The target is a CHC2 zinc finger domain-containing protein from Metamycoplasma hominis, possibly one domain of the full protein. Its binding site spans several strands and neighbouring loops, and the binder is a nanobody of 114 residues.

Target sequence: MFEIVKQKLNIVDVISLYISLTKKGKNYVACCPFHGEKTPSFVVSQEKQIFKCFGCSKSGNLITFIELYTKKSPLESIKELVSKFNLNIDLTRFSNSITTTTKNKKIYTI

Starting nanobody: QVQLVESGGGLVQAGGSLRLSCAASGSLDSDYAYGWYRQAPGKQRELVAAILTEDIEDYADSVKGRFTLSRDNAKNTVYLQMNSLKPEDTAVYYCNVFDGGEYWGQGTQVTVSS

Modelled complex:
């Protein structure tokens, strides 16, 4: 599930829906949306598809960003991305697994 | 897998200098972001300095003009040069590297006596 969504989407495109990114060399930068500072401390690597904020130490992939920004569960975050980007993904074959294993997060890594 | 080993900490008198080293034991890409954090007793860990991209450096106001980040790609090592040290710089210093994953060193103690 998460691997399919990560393969279809670009982290820069996803994050750009929520905050303004500025290209600096091969990376993108912004003021971090997760803590209230005016200094750019948020870095997005398009090549590696990851972000890191050096001010507050939050980091991760595009799913991580959506979870932190929207404060939604992993399943809700995937559903939002599928909807916003009109992805053709059949979620029904994963819904029972995700629901059953909310207490065990290993199943999210197919 | 990358392991980070810090060195160069110790006891120094105010006005003195130290250079912290952070050696990586794996392969890092040439465009990784890195920095140093510090934590004094009873305080939260704070950013000291970081290089996010080739053009973006972020230094805490309290260390600007005194501390300098650098790296040696041939040795796979990043450095923090600390000059004009003050007792307020006393803390455990941690190296942090971001290259597809996040890696932390074990910490090295810096103690600045008056």

Every structure and binding outcome here comes from computation rather than experiment. Residues are numbered sequentially along each chain, not by an antibody scheme.

The site combines the target's hydrophobic V29, V43, I50 and F54 with its lysines K24, K26, K48 and K52. At the start, binder A33, Y37, A50, L52 and F98 gather around target F54. Binder D29 and D99 form salt bridges with target K48, and binder E102 forms one with target K52. This design is the first running best, and a mutant replaces it only when predicted to bind better.

The first mutant, L52R+G100S, probably loses affinity. In CDR2, binder L52 rests against target S41, V43 and F54, while G100 in CDR3 only grazes target K48 and I50. The mutant cannot be placed reliably, so its contacts are unknown. One plausible cost is putting arginine's charge where leucine covers largely nonpolar surface.

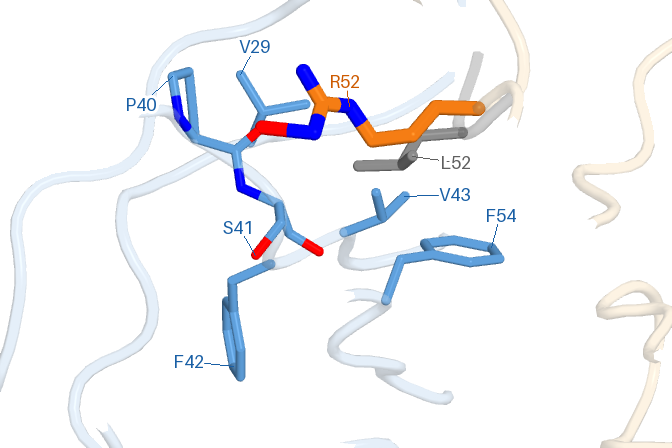
L52R near target S41, V43 and F54, with the old side chain gray, the new one orange and target residues blue. Throughout, dashed lines are the polar contacts of just the one model drawn; the discussion ignores those that don't recur across predictions.

With L52I+I56V, the binder is expected to bind about as tightly as before. Isoleucine at 52 keeps leucine's partners and adds target V29. Further along CDR2, the smaller valine at 56 gives up target K24 and V29 for target P40. These conservative changes seem to redistribute hydrophobic contact with little net effect, and the starting design stays.

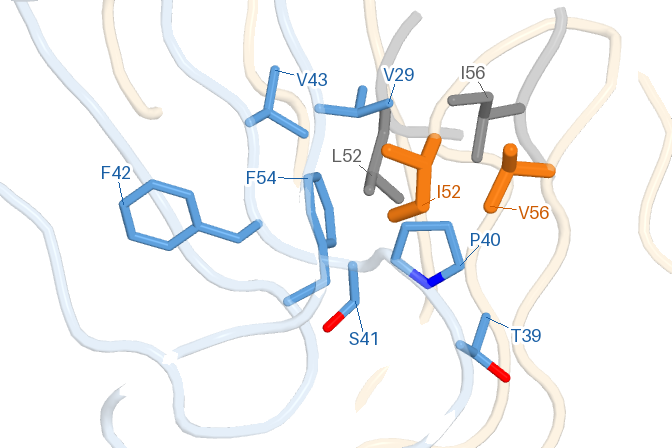
L52I+I56V beside target V29, P40, V43 and F54.

Evaluation of I56R+D99Y predicts that it hurts binding. Binder I56 had lain against target K24 and V29, and D99 in CDR3 had paired with target K48. No dependable model of the new complex emerges. Arginine could be repelled by target K24, and tyrosine cannot form a salt bridge, so either mutation may suit this lysine-rich surface poorly.

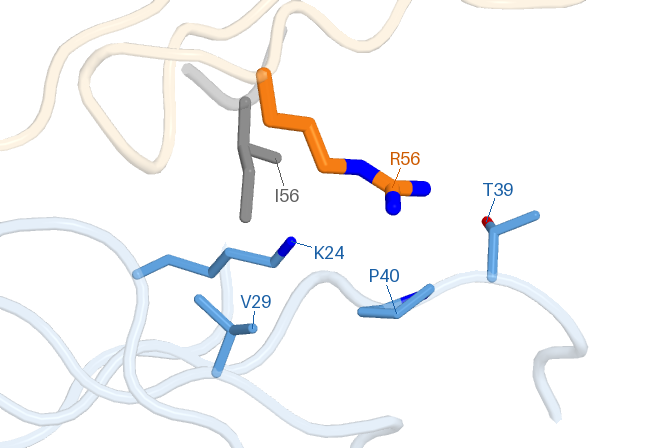
I56R with target K24, V29, T39 and P40.

My read on D29I+F98L+E102F is a probable loss in affinity. The mutant removes the acids in CDR1 and CDR3 that pair with target K48 and K52. It also shrinks binder F98, whose ring in CDR3 spreads over target I50, F51, K52 and F54. Its binding position is uncertain, and the likely costs in charge pairing and packing cannot be separated.

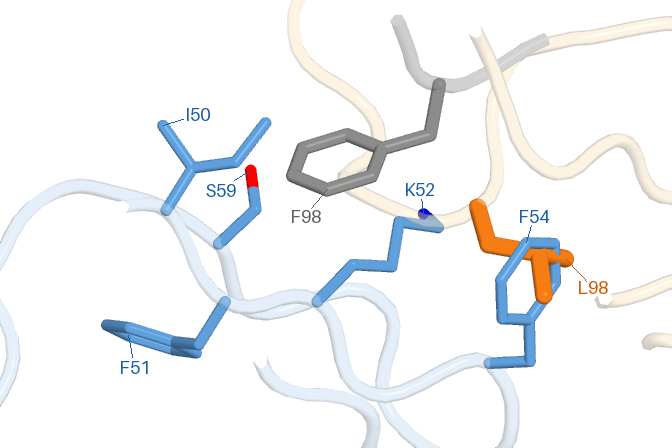
F98L laid onto the earlier design's pose, near target I50, F51, K52 and F54.

With Y34F+N96Y+F98L, the binder is expected to bind less tightly. Originally, Y34 in CDR1 just brushes target F54, and N96 in CDR3 hydrogen-bonds to target K52. The new contacts cannot be established. A bulky tyrosine could disrupt that hydrogen bond, and leucine again offers less surface than the ring at binder position 98.

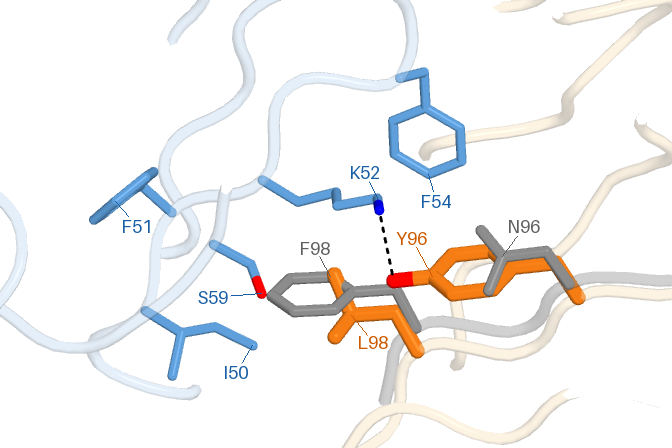
F98L+N96Y with target I50, F51, K52 and F54.

When evaluated, L52I+E102D is predicted to help binding. Binder I52 keeps target S41 and F54 but lets go of target V43. Binder D102 retains the salt bridge to target K52 and now also packs against it, while binder F98 gains target S45. Aspartate is one methylene shorter than glutamate and may allow a snugger charge pair, although neither mutation is tested alone. Both enter the running best.

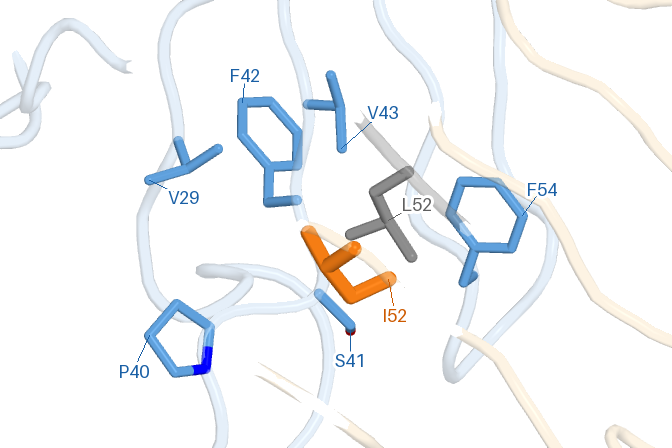
L52I among target V29, S41, V43 and F54.

I read A50P+G100N as a probable large loss in affinity. Binder A50 in CDR2 touches target F54, and binder G100 skims target S45, K48 and I50. The mutant has no trustworthy bound arrangement. Proline removes a backbone hydrogen-bond donor and restricts the chain, so it might distort the surface that receives target F54, though asparagine may also contribute.

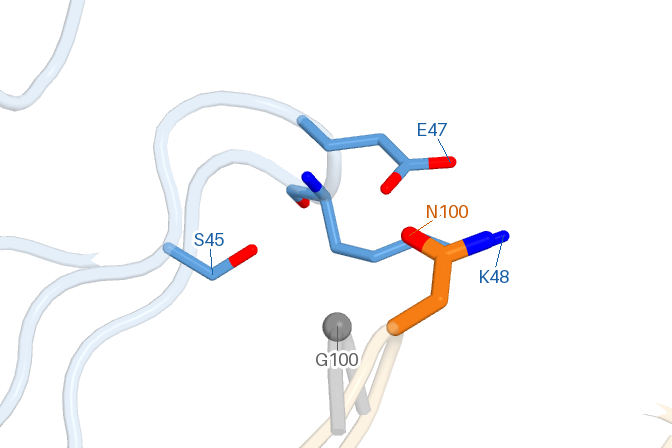
G100N laid onto the earlier design's pose, near target S45, E47 and K48.

With N96M+G100Y, weaker binding is expected. Methionine at 96 exchanges a hydrogen bond to target K52 for packing against target K52 and F54. Tyrosine at 100 finds no stable partner, where glycine had made glancing contact. Added hydrophobic bulk apparently does not make up for losing a polar partner of the lysine.

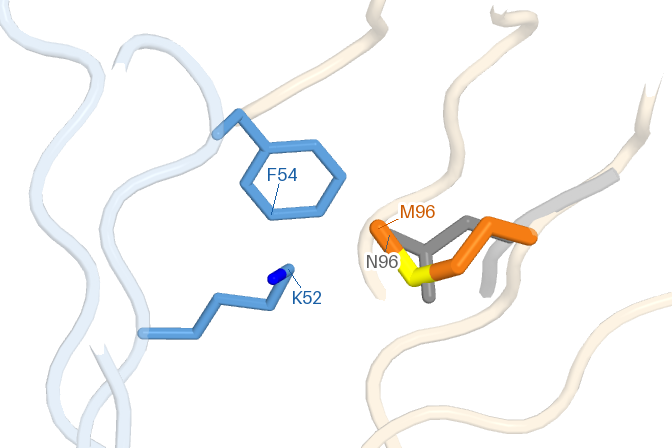
N96M beside target K52 and F54.

Evaluation of D31L+D102S predicts harm to binding. In the running best, D31 in CDR1 hydrogen-bonds to the backbone of target K26. Leucine makes no lasting contact, and binder D29 also comes away from that lysine. Serine at 102 hydrogen-bonds to target K52, but this neutral interaction is probably a poor substitute for aspartate's salt bridge and packing.

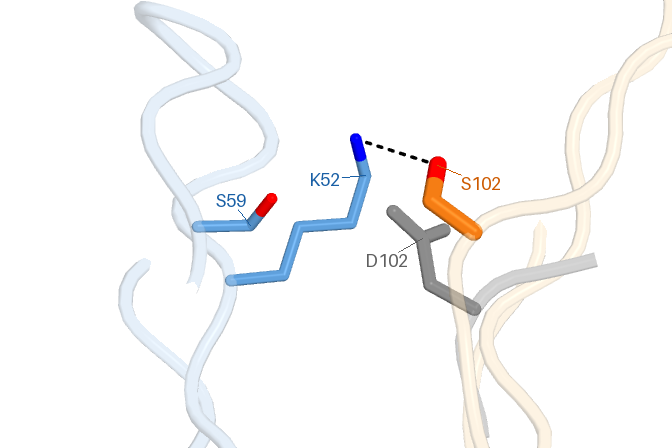
D102S with target K52 and S59.

My read on A50I+D102G is that affinity probably falls sharply. Binder A50 had met target F54 with only a methyl group, and branched isoleucine may crowd the ring. Glycine removes the side chain that pairs with target K52. Both explanations are tentative because the mutant cannot be positioned with confidence.

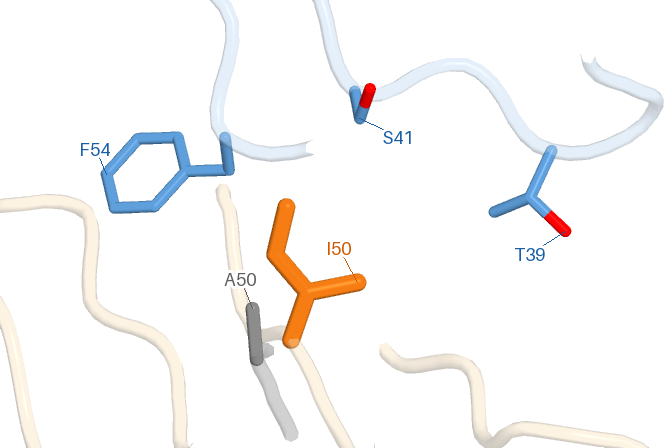
A50I near target T39, S41 and F54.

With D31G+G100S+D102P, the binder is expected to hold less tightly. Glycine at 31 loses the hydrogen bond to target K26, and proline at 102 abandons target K52, only brushing target S59. Binder S100 picks up a hydrogen bond to target K52, and binder D99 gains packing on target K48. Again, a neutral partner for target K52 does not appear to offset the losses.

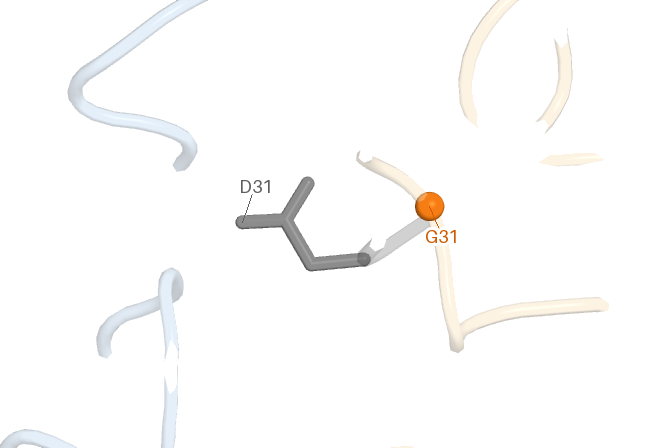
D31G with the old binder laid onto the new pose and no target residue close enough to be drawn.

On evaluation, I56G+G100D is predicted to hurt binding. Glycine at 56 loses isoleucine's contact with target P40, while aspartate at 100 settles against target K48. Binder D29 gains a salt bridge to target K48 and binder D102 a hydrogen bond to target S59, but binder D29 and D31 both release target K26. The lost contacts may outweigh the new ones, and the running best still carries only L52I+E102D.

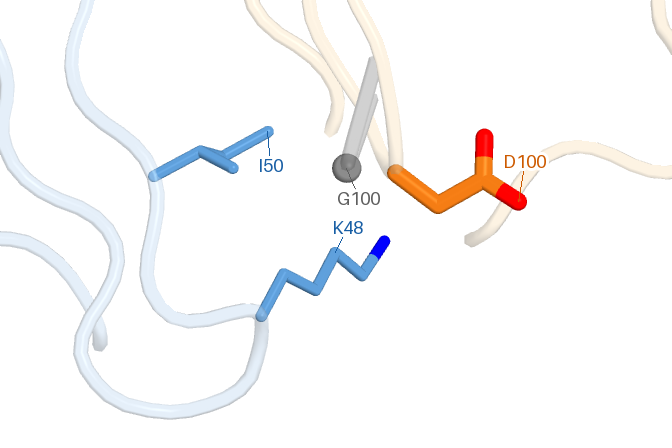
G100D near target K48 and I50, with the old binder laid onto the new pose.

I read A33P+T53S as a probable gain in affinity. In CDR1, proline keeps alanine's contact with target F54 and also reaches target V43. In CDR2, serine lies against target K24 as threonine did. Binder I52 gains target V29, although binder D31 loses its hydrogen bond to target K26. The compact proline ring may improve the hydrophobic fit or steady the loop, but the credit belongs to the pair, and both are carried forward.

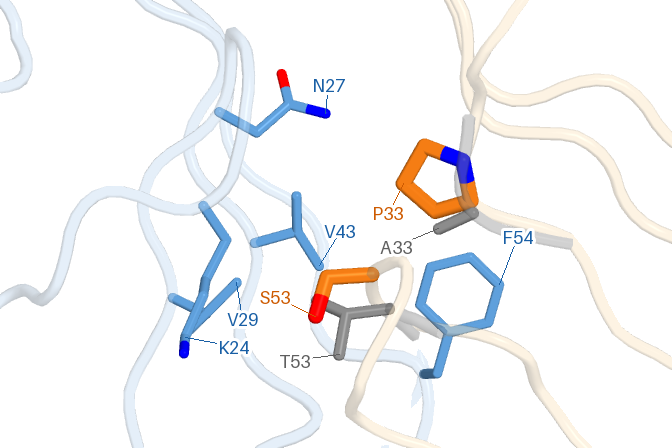
A33P+T53S with target K24, V29, V43 and F54.

With Y32P+D99N+G100D, the binder is expected to bind more tightly. Position 32 in CDR1 has no persistent target contact before or after, so contacts do not explain any part it plays. Binder D99, by now paired with target K26, becomes an asparagine that only grazes target K48 and I50. Aspartate at 100 rests against target K48, which glycine had hardly touched. Binder D29 regains its salt bridge to that lysine, and the binder's framework L47 meets target F54.

Moving the negative charge one position along CDR3 may suit target K48. However, G100D also accompanied a predicted loss alongside I56G, so it does not guarantee a gain. All three mutations join the running best.

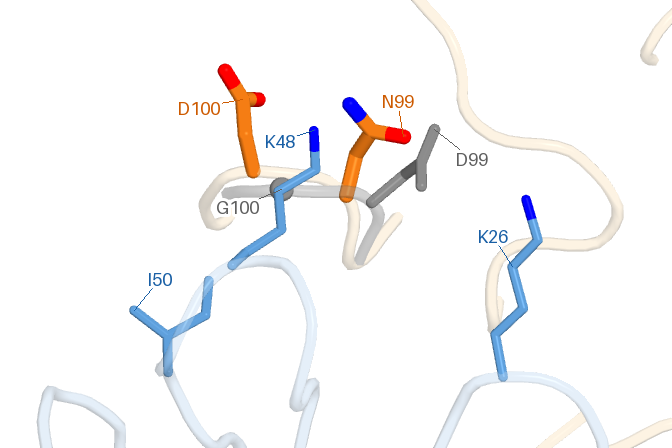
G100D+D99N with target K26, K48 and I50.

Evaluation of S30W+F98V predicts that it hurts binding severely. Tryptophan at 30 in CDR1 finds no steady partner, where serine had brushed target K26. Binder F98 had covered target V43, S45, I50, F51, K52 and F54. Valine keeps only target I50 and K52, adding a backbone hydrogen bond to target K48. The nanobody shifts, separating binder D29 from target K48 and binder I52 from target V29. This suggests that the broad aromatic ring helps seat the whole interface.

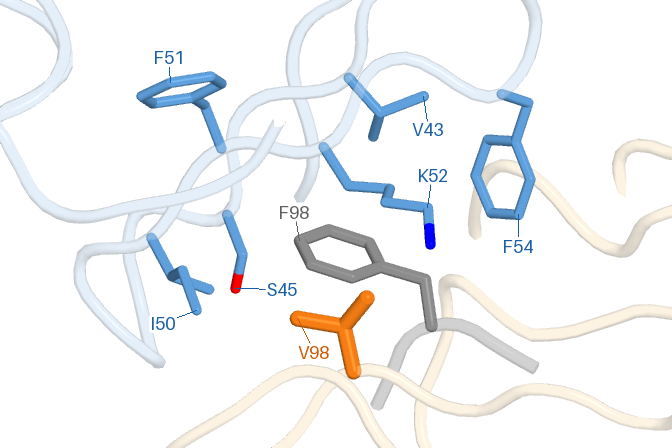
F98V among target V43, S45, I50, F51, K52 and F54.

My read on P33F+I56F is a probable steep drop in affinity. Binder P33 had fitted against target F54, and binder I56 against target K24 and P40. No reliable pose is available for the mutant. Phenylalanine preserves hydrophobic character at both positions, so excess size or the loss of proline's backbone restraint is a reasonable suspect.

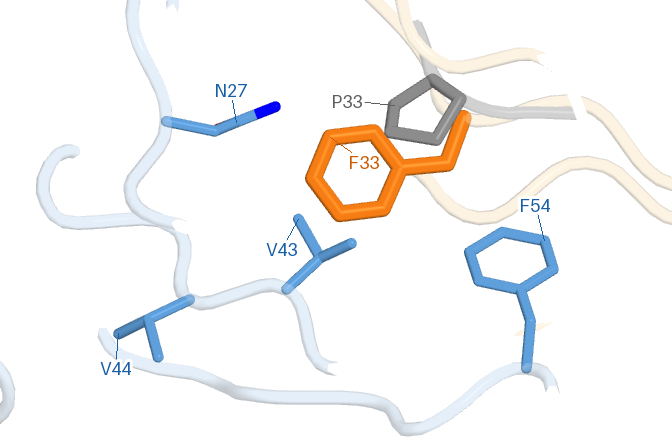
P33F laid onto the earlier design's pose, near target N27, V43 and F54.

With S53Q+D102Q, the binder is expected to bind much less tightly. Binder Q53 stays against target K24 and adds a hydrogen bond to its backbone. Binder Q102 still touches target K52 and hydrogen-bonds to target K52 and S59, but the salt bridge is gone. Binder I52 also loses target V29, and binder D55 no longer packs against target K24. The new hydrogen bonds seem unable to repay the lost charge pairing and packing.

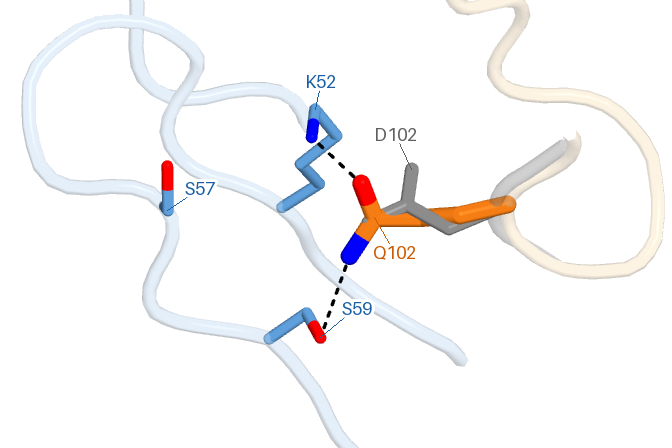
D102Q with target K52, S57 and S59.

The overall best design therefore carries Y32P+A33P+L52I+T53S+D99N+G100D+E102D. It is predicted to bind far better than the starting nanobody, with moderate confidence in its modelled interface.

Final sequence: QVQLVESGGGLVQAGGSLRLSCAASGSLDSDPPYGWYRQAPGKQRELVAAIISEDIEDYADSVKGRFTLSRDNAKNTVYLQMNSLKPEDTAVYYCNVFNDGDYWGQGTQVTVSS

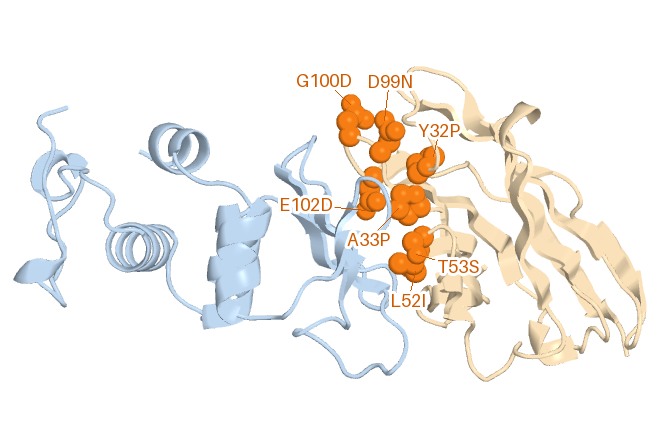
The final complex, with the target pale blue, the binder pale orange and side chains that differ from the start as orange spheres.

For this target, the predictions favor a close hydrophobic fit around target F54, supplied by binder P33, Y37, L47, A50, I52 and F98, with Y37 also hydrogen-bonding to that target residue's backbone. The preferred binder side chains are a broad aromatic ring at 98, compact residues at 33 and 50, and branched aliphatic groups at 52 and 56.

Around this core, the predictions favor acids facing the target's lysines: binder D29 and D100 at target K48, binder D55 at target K24, and especially binder D102 at target K52. Every mutant lacking an acid at 102 is predicted to bind worse, even when hydrogen bonds take its place.

The changes to avoid are shrinking binder F98, enlarging A50, putting a large aromatic group at 33, stripping the side chain from 56, placing arginine at 52 or 56, and neutralizing 102. Because every mutant combines several mutations, these preferences are inferred from combinations, and those that recur across mutants are the best supported.